# Shaping an antibody against an Hpt domain

The binder covers a patch of helices and loops on an Hpt domain-containing protein from Phenylobacterium, where charged side chains lie beside hydrophobic ones. All structures and outcomes here are computed predictions, not experimental measurements.

Target: MDDALVEVRRQFRQRCSGDLRALRSAMREPRGIAATSFQTMVHRISGIAGTLGFPELGAAAVEVDRDFSRDAEISLAGLQRLEIALAEVAEPPGDLSAR

Starting antibody Fv: VH: QVQLPESGPRLVKPSETLSLTCSVSGEINSSPSSHWTWIRQHPGKGLEWIGNIRVNGNTNYSPSLKTRLTISIDTSKNQFYLRLNSATAADTAVYYCARLTFLYTGPPDSDRTYIVWGQGTTVTVSS VL: DIVMTQSPLSLPVTPGEPASISCRSSQSLLDDDGLNVVDWYLQKPGQSPQLLIYLASNRESGVPDRFSGSGSGTYFTLKISRVEAEDVGVYYCMQILQWPFTFGQGTKVEIK

Structure prediction before any mutation:
Amino acid sequence: MDDALVEVRRQFRQRCSGDLRALRSAMREPRGIAATSFQTMVHRISGIAGTLGFPELGAAAVEVDRDFSRDAEISLAGLQRLEIALAEVAEPPGDLSAR
Amino acid sequence: QVQLPESGPRLVKPSETLSLTCSVSGEINSSPSSHWTWIRQHPGKGLEWIGNIRVNGNTNYSPSLKTRLTISIDTSKNQFYLRLNSATAADTAVYYCARLTFLYTGPPDSDRTYIVWGQGTTVTVSS
Amino acid sequence: DIVMTQSPLSLPVTPGEPASISCRSSQSLLDDDGLNVVDWYLQKPGQSPQLLIYLASNRESGVPDRFSGSGSGTYFTLKISRVEAEDVGVYYCMQILQWPFTFGQGTKVEIK
């Protein structure tokens, strides 16, 4: 793995902790997921997560990002999938991180 | 258009529990992002938002009612419920169930908020 | 909680004349995108409330163009350019910026 890619990947995982808090906040607020800042966050994750080796996070983000362009109700299941995927990247499963 | 008939006892004695049911004419599961909402209107006064629930069980409660309030949902029956403990005369009102939906279109200035209201049912809290 | 204060509370009008209703919030209703997150509702006699104006100034589909909304921050206005008999009822402003949602006290519009 390229040393530059390893550092970018590490920085991305650190940012996912903030992204997870932002997602949870947006899901609590009445219009939180309508905010430009939330949509920008999801769009960024959808564009880079897969390339950095986080394909489930990328897929979850792509699904939510696509819904913003459809004049449609955003899927609660899609938001929950994204939350789970962010939590796994930000706080990896114990058997990976403990070893 | 979805219909939201309210049902339950019209008279509740003080200190007892006010219980209402909202029956949804469509399938609740087909609107998983909707907030299934209770709003009340006091005699000769304005509207008060009580609280809501989503199909995942997440609730938002009016802070003034939170300690006495439970909202629950049964998707298999297409119903959601209001339970307000320790009723007083101040709880006398017309109670509406409602479906609140946020529709997202990309640009925030074109996003819509919809409230579909039931017909309302009058509940009197009196000895 | 955001307190919404309407004025006037009673508004007798003559058909064909304009009407104006104001709504003041205890804090700014601007969101992070610069949108004013306040809606206007009309409750006609014997009916449930119906949406007229969303996000301060946007008419809901099917609402006549004689209704308009304006304002920003903490002060908002609903105007009816020429009141018709069908416009009687109680008008409410409602903020949906944050939980709990809150309504103004209502403005009763009636023909004098």

HC and LC mark the antibody's heavy and light chains, each numbered sequentially; residues without a chain label belong to the target. The template is the best design so far.

## Design 1

Problem: LC L97, in CDR-L3, only grazes target P30. What does LC L97I do?

Solution: The swap is predicted to be harmless, and the template stays. Isoleucine brushes E29 and P30, while HC R99 gains a salt bridge with E73. Similar side chains probably make little difference at so loose a contact.

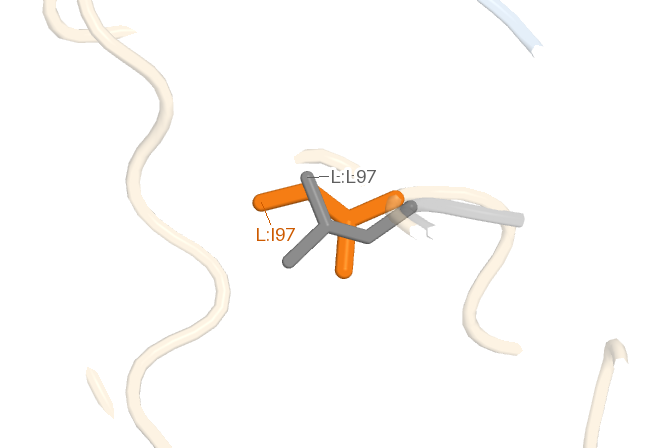
LC L97I, old side chain gray and new orange, with no target residue (otherwise blue) near enough to draw. In every panel, a dashed line is a polar contact in that particular model; the text follows the consensus of the predictions, so the two can differ.

## Design 2

Problem: HC G106, in CDR-H3, hydrogen-bonds to Q39 through its backbone. How does HC G106R fare?

Solution: This design is expected to be a stronger binder and becomes the template. Arginine hydrogen-bonds to Q39, forms a salt bridge with D65 and rests against F68. Salt bridges also appear from HC R99 to E73 and HC D111 to R31, so the benefit may extend beyond arginine's own contacts.

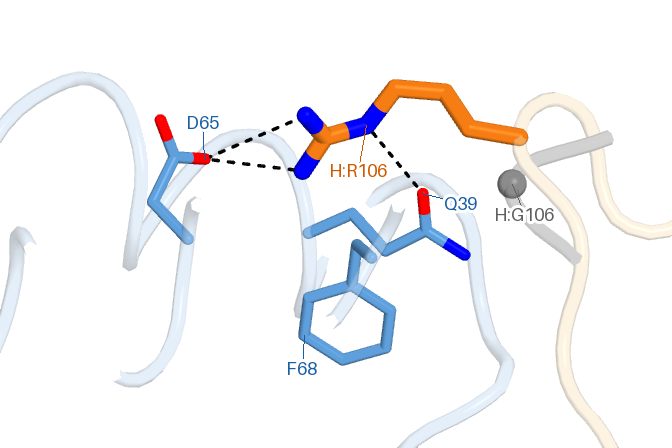
HC G106R with target Q39, D65 and F68.

## Design 3

Problem: HC P107, in CDR-H3, has no lasting target contact. LC W99, in CDR-L3, bonds to the R28 backbone and lies against E29 and P30. What follows from combining HC P107Y and LC W99F?

Solution: The pair is predicted to be advantageous, and both carry forward. Tyrosine skims D71, and phenylalanine keeps only P30. The antibody shifts, giving CDR-H1 new contacts with E73 and L76 while HC S33 loses its hydrogen bonds. This repositioning may explain the gain, but neither swap can claim it alone.

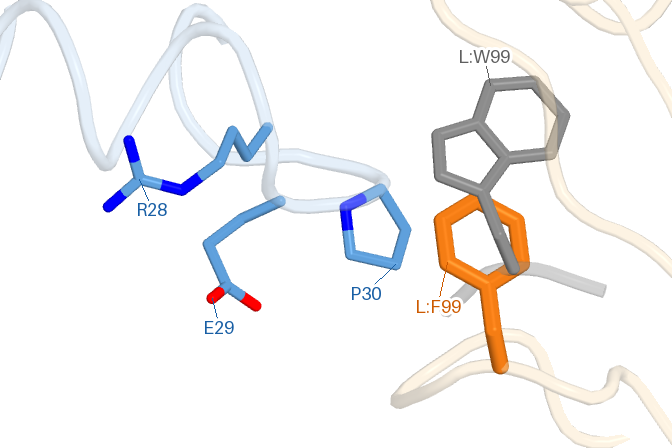
LC W99F with target R28, E29 and P30.

## Design 4

Problem: HC S31, in CDR-H1, touches E73 and bonds to the I74 backbone. What happens with HC S31D?

Solution: The swap is predicted to be harmful and is dropped. Aspartate still touches E73 but loses the I74 bond, and HC S33, HC S34 and HC T101 let go of E73. Repulsion between the negative charges is a likely cause.

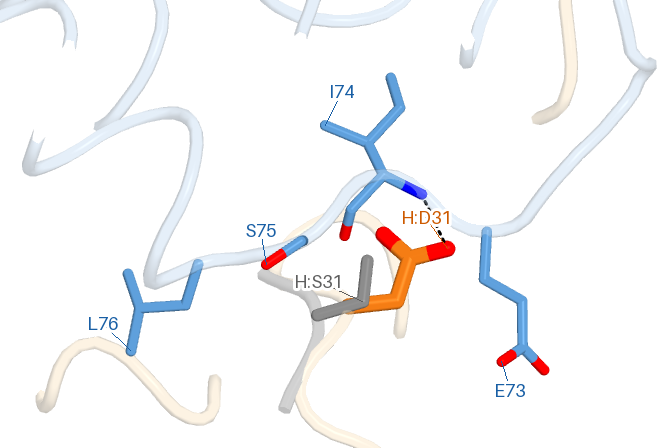
HC S31D with target E73, I74, S75 and L76.

## Design 5

Problem: HC P32, in CDR-H1, sits against the hydrophobic M27, I33, L76 and L79. How does HC P32M compare?

Solution: Methionine is predicted to be helpful and joins the template. It gives up I33, keeps the others and adds a backbone-to-backbone hydrogen bond with I74. HC S33 replaces HC S31 in bonding to I74. Methionine plausibly suits this spot because it stays hydrophobic while supplying the backbone NH that proline lacks.

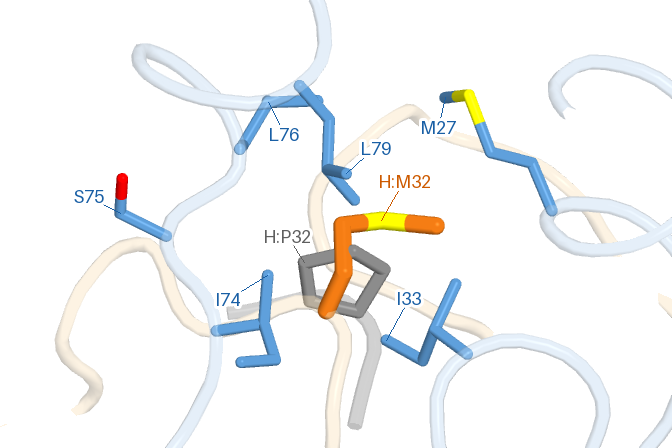
HC P32M with target M27, I33, I74, L76 and L79.

## Design 6

Problem: HC R106 now only brushes Q39, H43, D65, S69 and D71. What does HC R106H change?

Solution: Histidine is predicted to be tolerated, but the template keeps arginine. The new residue lies against S69 and hydrogen-bonds to D71. In this pose, the position apparently does not depend on a D65 salt bridge.

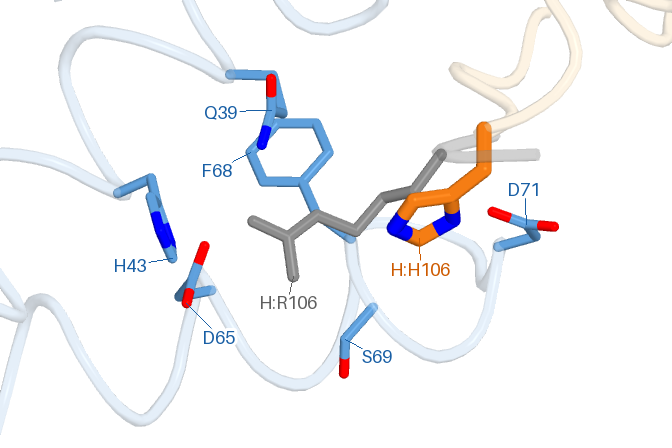
HC R106H with target Q39, H43, D65, S69 and D71.

## Design 7

Problem: HC S33, in CDR-H1, touches E73 and bonds to the I74 backbone. What is the effect of HC S33N?

Solution: The design is expected to be a comparable binder, so serine stays. Asparagine preserves both contacts, though HC S34 loses its bond to E73. Another small polar residue seems able to do the same job.

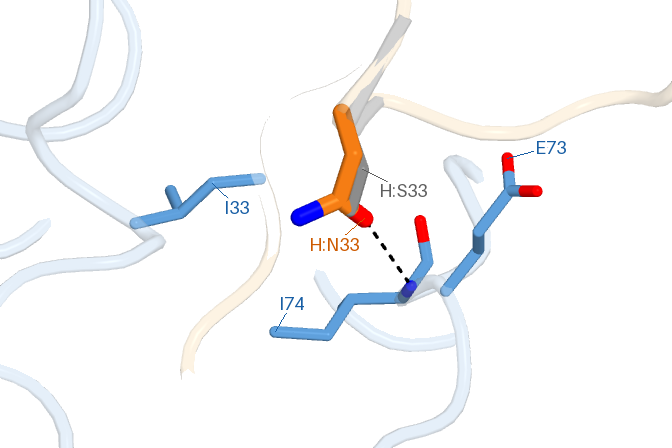
HC S33N with target I33, E73 and I74.

## Design 8

Problem: HC R99, in CDR-H3, forms a salt bridge with E73. Where does HC R99F lead?

Solution: This swap is predicted to be damaging and is discarded. Phenylalanine finds no stable partner on the target, and HC S33 loses E73 and I74. The positive charge probably helps hold E73 among the heavy-chain loops.

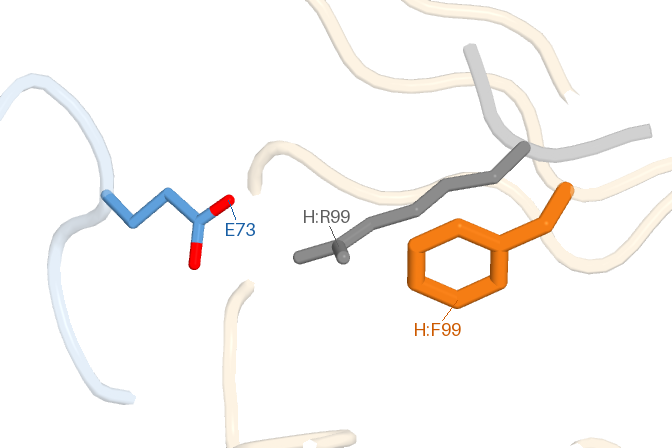
HC R99F with target E73.

## Design 9

Problem: LC L55, in CDR-L2, just reaches R31. How does LC L55Q turn out?

Solution: It is predicted to be harmless, leaving the template unchanged. Glutamine makes no persistent target contact, which suggests that this position is peripheral.

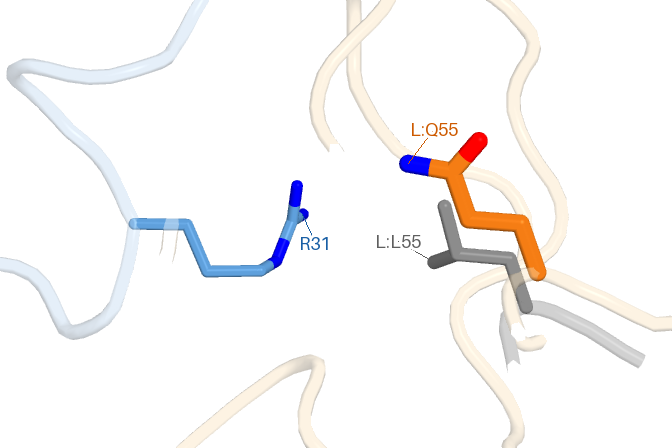
LC L55Q with target R31.

## Design 10

Problem: HC Y107 has no consistent target contact in the template. What comes of HC Y107R?

Solution: Arginine is predicted to be tolerated, though it is not adopted. It too stays free of the target, which may be why such different side chains are interchangeable.

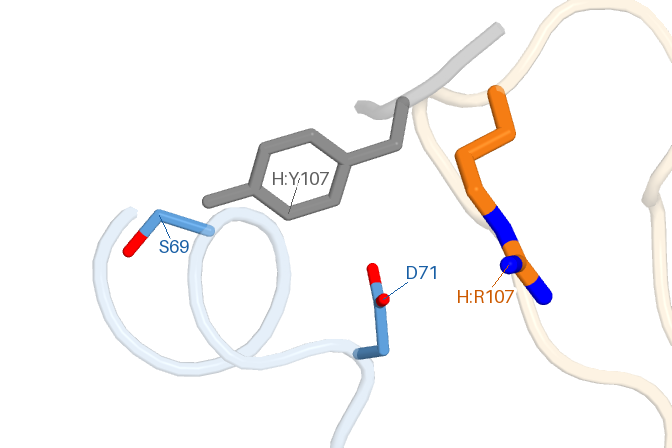
HC Y107R with target S69 and D71.

## Design 11

Problem: LC V37, in CDR-L1, rests against R31. What does LC V37W bring?

Solution: The result is expected to be a weaker binder, and valine remains. Tryptophan still meets R31, which gains hydrogen bonds with the LC I96 and LC L97 backbones, but HC T105 loses D71. The bulky ring may disturb the fit, although the contacts give no clear explanation.

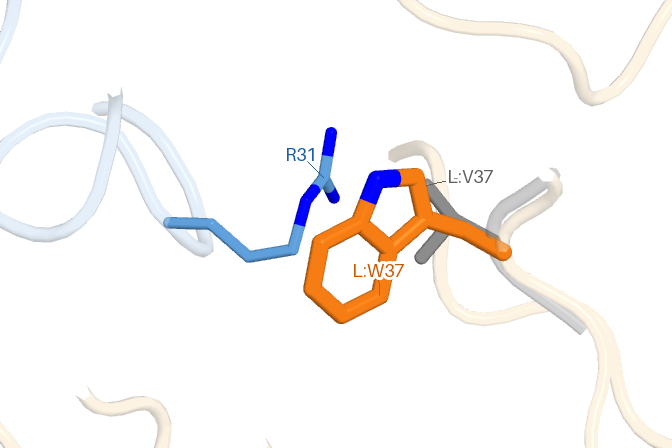
LC V37W with target R31.

## Design 12

Problem: HC N56, in CDR-H2, lies against L76. How does the design respond to HC N56W?

Solution: Tryptophan is predicted to be harmful and is left out. It touches M27 and I33 and bonds to the M27 backbone. Meanwhile, HC M32 loses M27 and HC S30 loses its backbone bond with L76. The ring seems to compete for surface that CDR-H1 already covers.

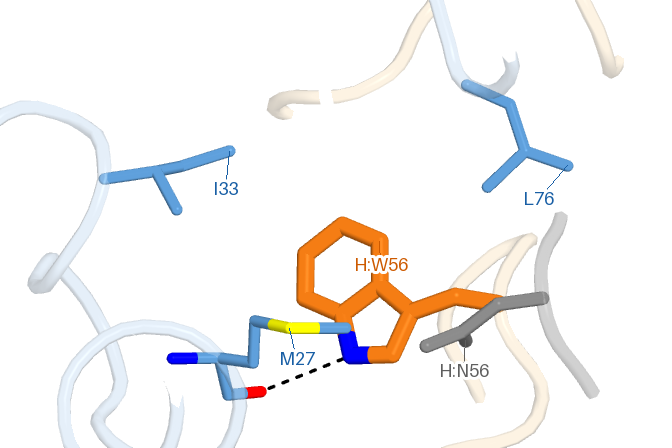
HC N56W with target M27, I33 and L76.

## Design 13

Problem: LC F99 sits against P30. What if LC F99W restores the starting residue?

Solution: The reversal is predicted to be harmless, and phenylalanine stays. Tryptophan keeps P30 and regains the R28 backbone bond. Either ring seems sufficient, hinting that design 3 owes more to replacing HC P107.

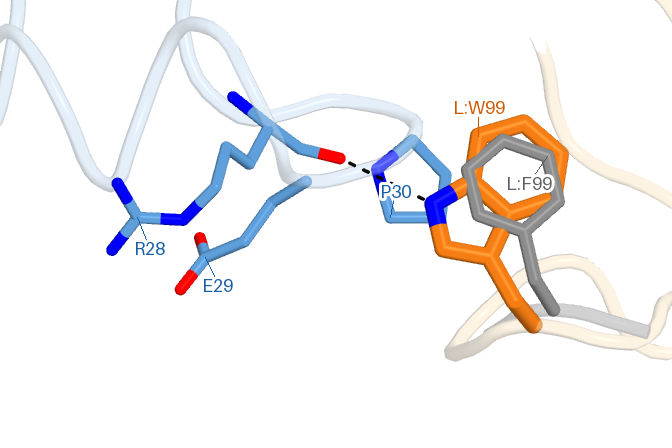
LC F99W with target R28, E29 and P30.

## Design 14

Problem: HC S33 touches E73 and bonds to I74, while LC F101, in CDR-L3, rests on P30. What do HC S33L and LC F101Y do together?

Solution: This design is expected to be a much weaker binder, and neither swap is kept. Leucine touches I33, A34, A72 and I74 without the hydrogen bond, and tyrosine only grazes P30. HC S34, HC T101 and HC L103 all lose E73. Disruption around E73 is a plausible cause, but the swaps' effects cannot be separated.

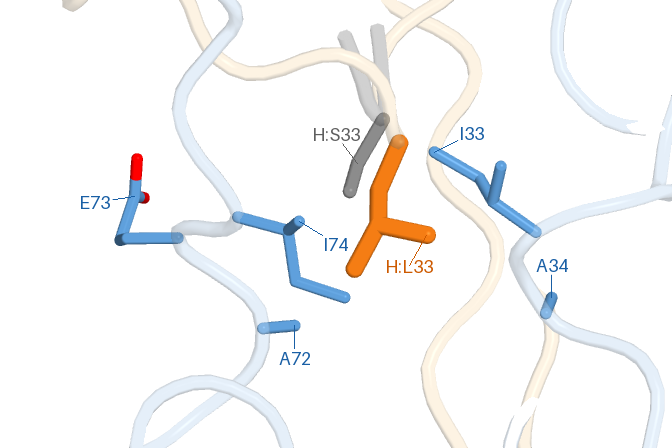
HC S33L with target I33, A34, A72, E73 and I74.

## Design 15

Problem: LC V37 contacts R31. What happens with the smaller side chain of LC V37A?

Solution: Alanine is predicted to be tolerated, and the template stands. It scarcely reaches R31, while LC I96 picks up that contact. Alongside design 11, this suggests that avoiding bulk matters more here than valine's own packing.

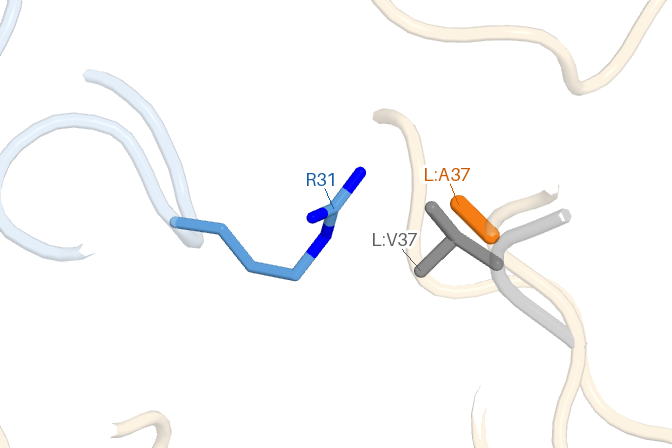
LC V37A with target R31.

## What this target wants

The best overall is design 5, carrying HC P32M, HC G106R, HC P107Y and LC W99F. It is expected to be a much stronger binder than the start, and its interface is modelled with confidence.

Final design: VH: QVQLPESGPRLVKPSETLSLTCSVSGEINSSMSSHWTWIRQHPGKGLEWIGNIRVNGNTNYSPSLKTRLTISIDTSKNQFYLRLNSATAADTAVYYCARLTFLYTRYPDSDRTYIVWGQGTTVTVSS VL: DIVMTQSPLSLPVTPGEPASISCRSSQSLLDDDGLNVVDWYLQKPGQSPQLLIYLASNRESGVPDRFSGSGSGTYFTLKISRVEAEDVGVYYCMQILQFPFTFGQGTKVEIK

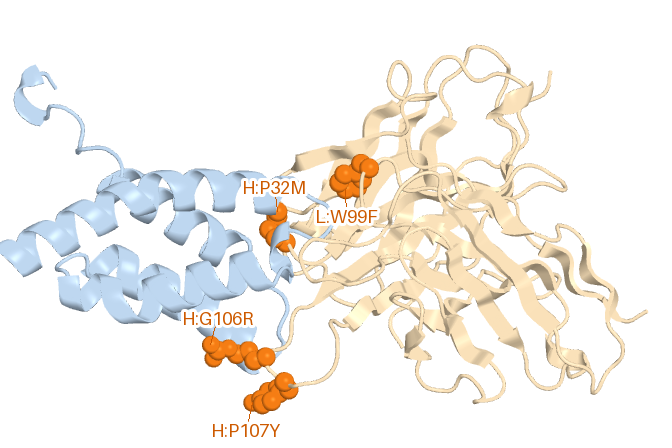
The final complex, target pale blue and binder pale orange, with side chains that differ from the start as orange spheres.

The predictions favor surrounding E73 with a positive charge at HC R99 and small, neutral polar residues at HC S31, HC S33 and HC S34. Beside them, HC M32 offers a hydrophobic side chain to M27, L76 and L79 and a backbone bond to I74. The aromatic LC F99 and LC F101 cover P30, the acidic HC D111 and LC D31 pair with R31, and HC Y104 spans A34, T36, Q39 and F68, although most of these positions are never varied alone.

There is latitude at HC R106 and HC Y107, where histidine and arginine respectively serve about as well. The predictions favor keeping the E73 salt bridge, avoiding an acid at HC S31, keeping tryptophan away from LC V37 and HC N56, and not combining HC S33L with LC F101Y.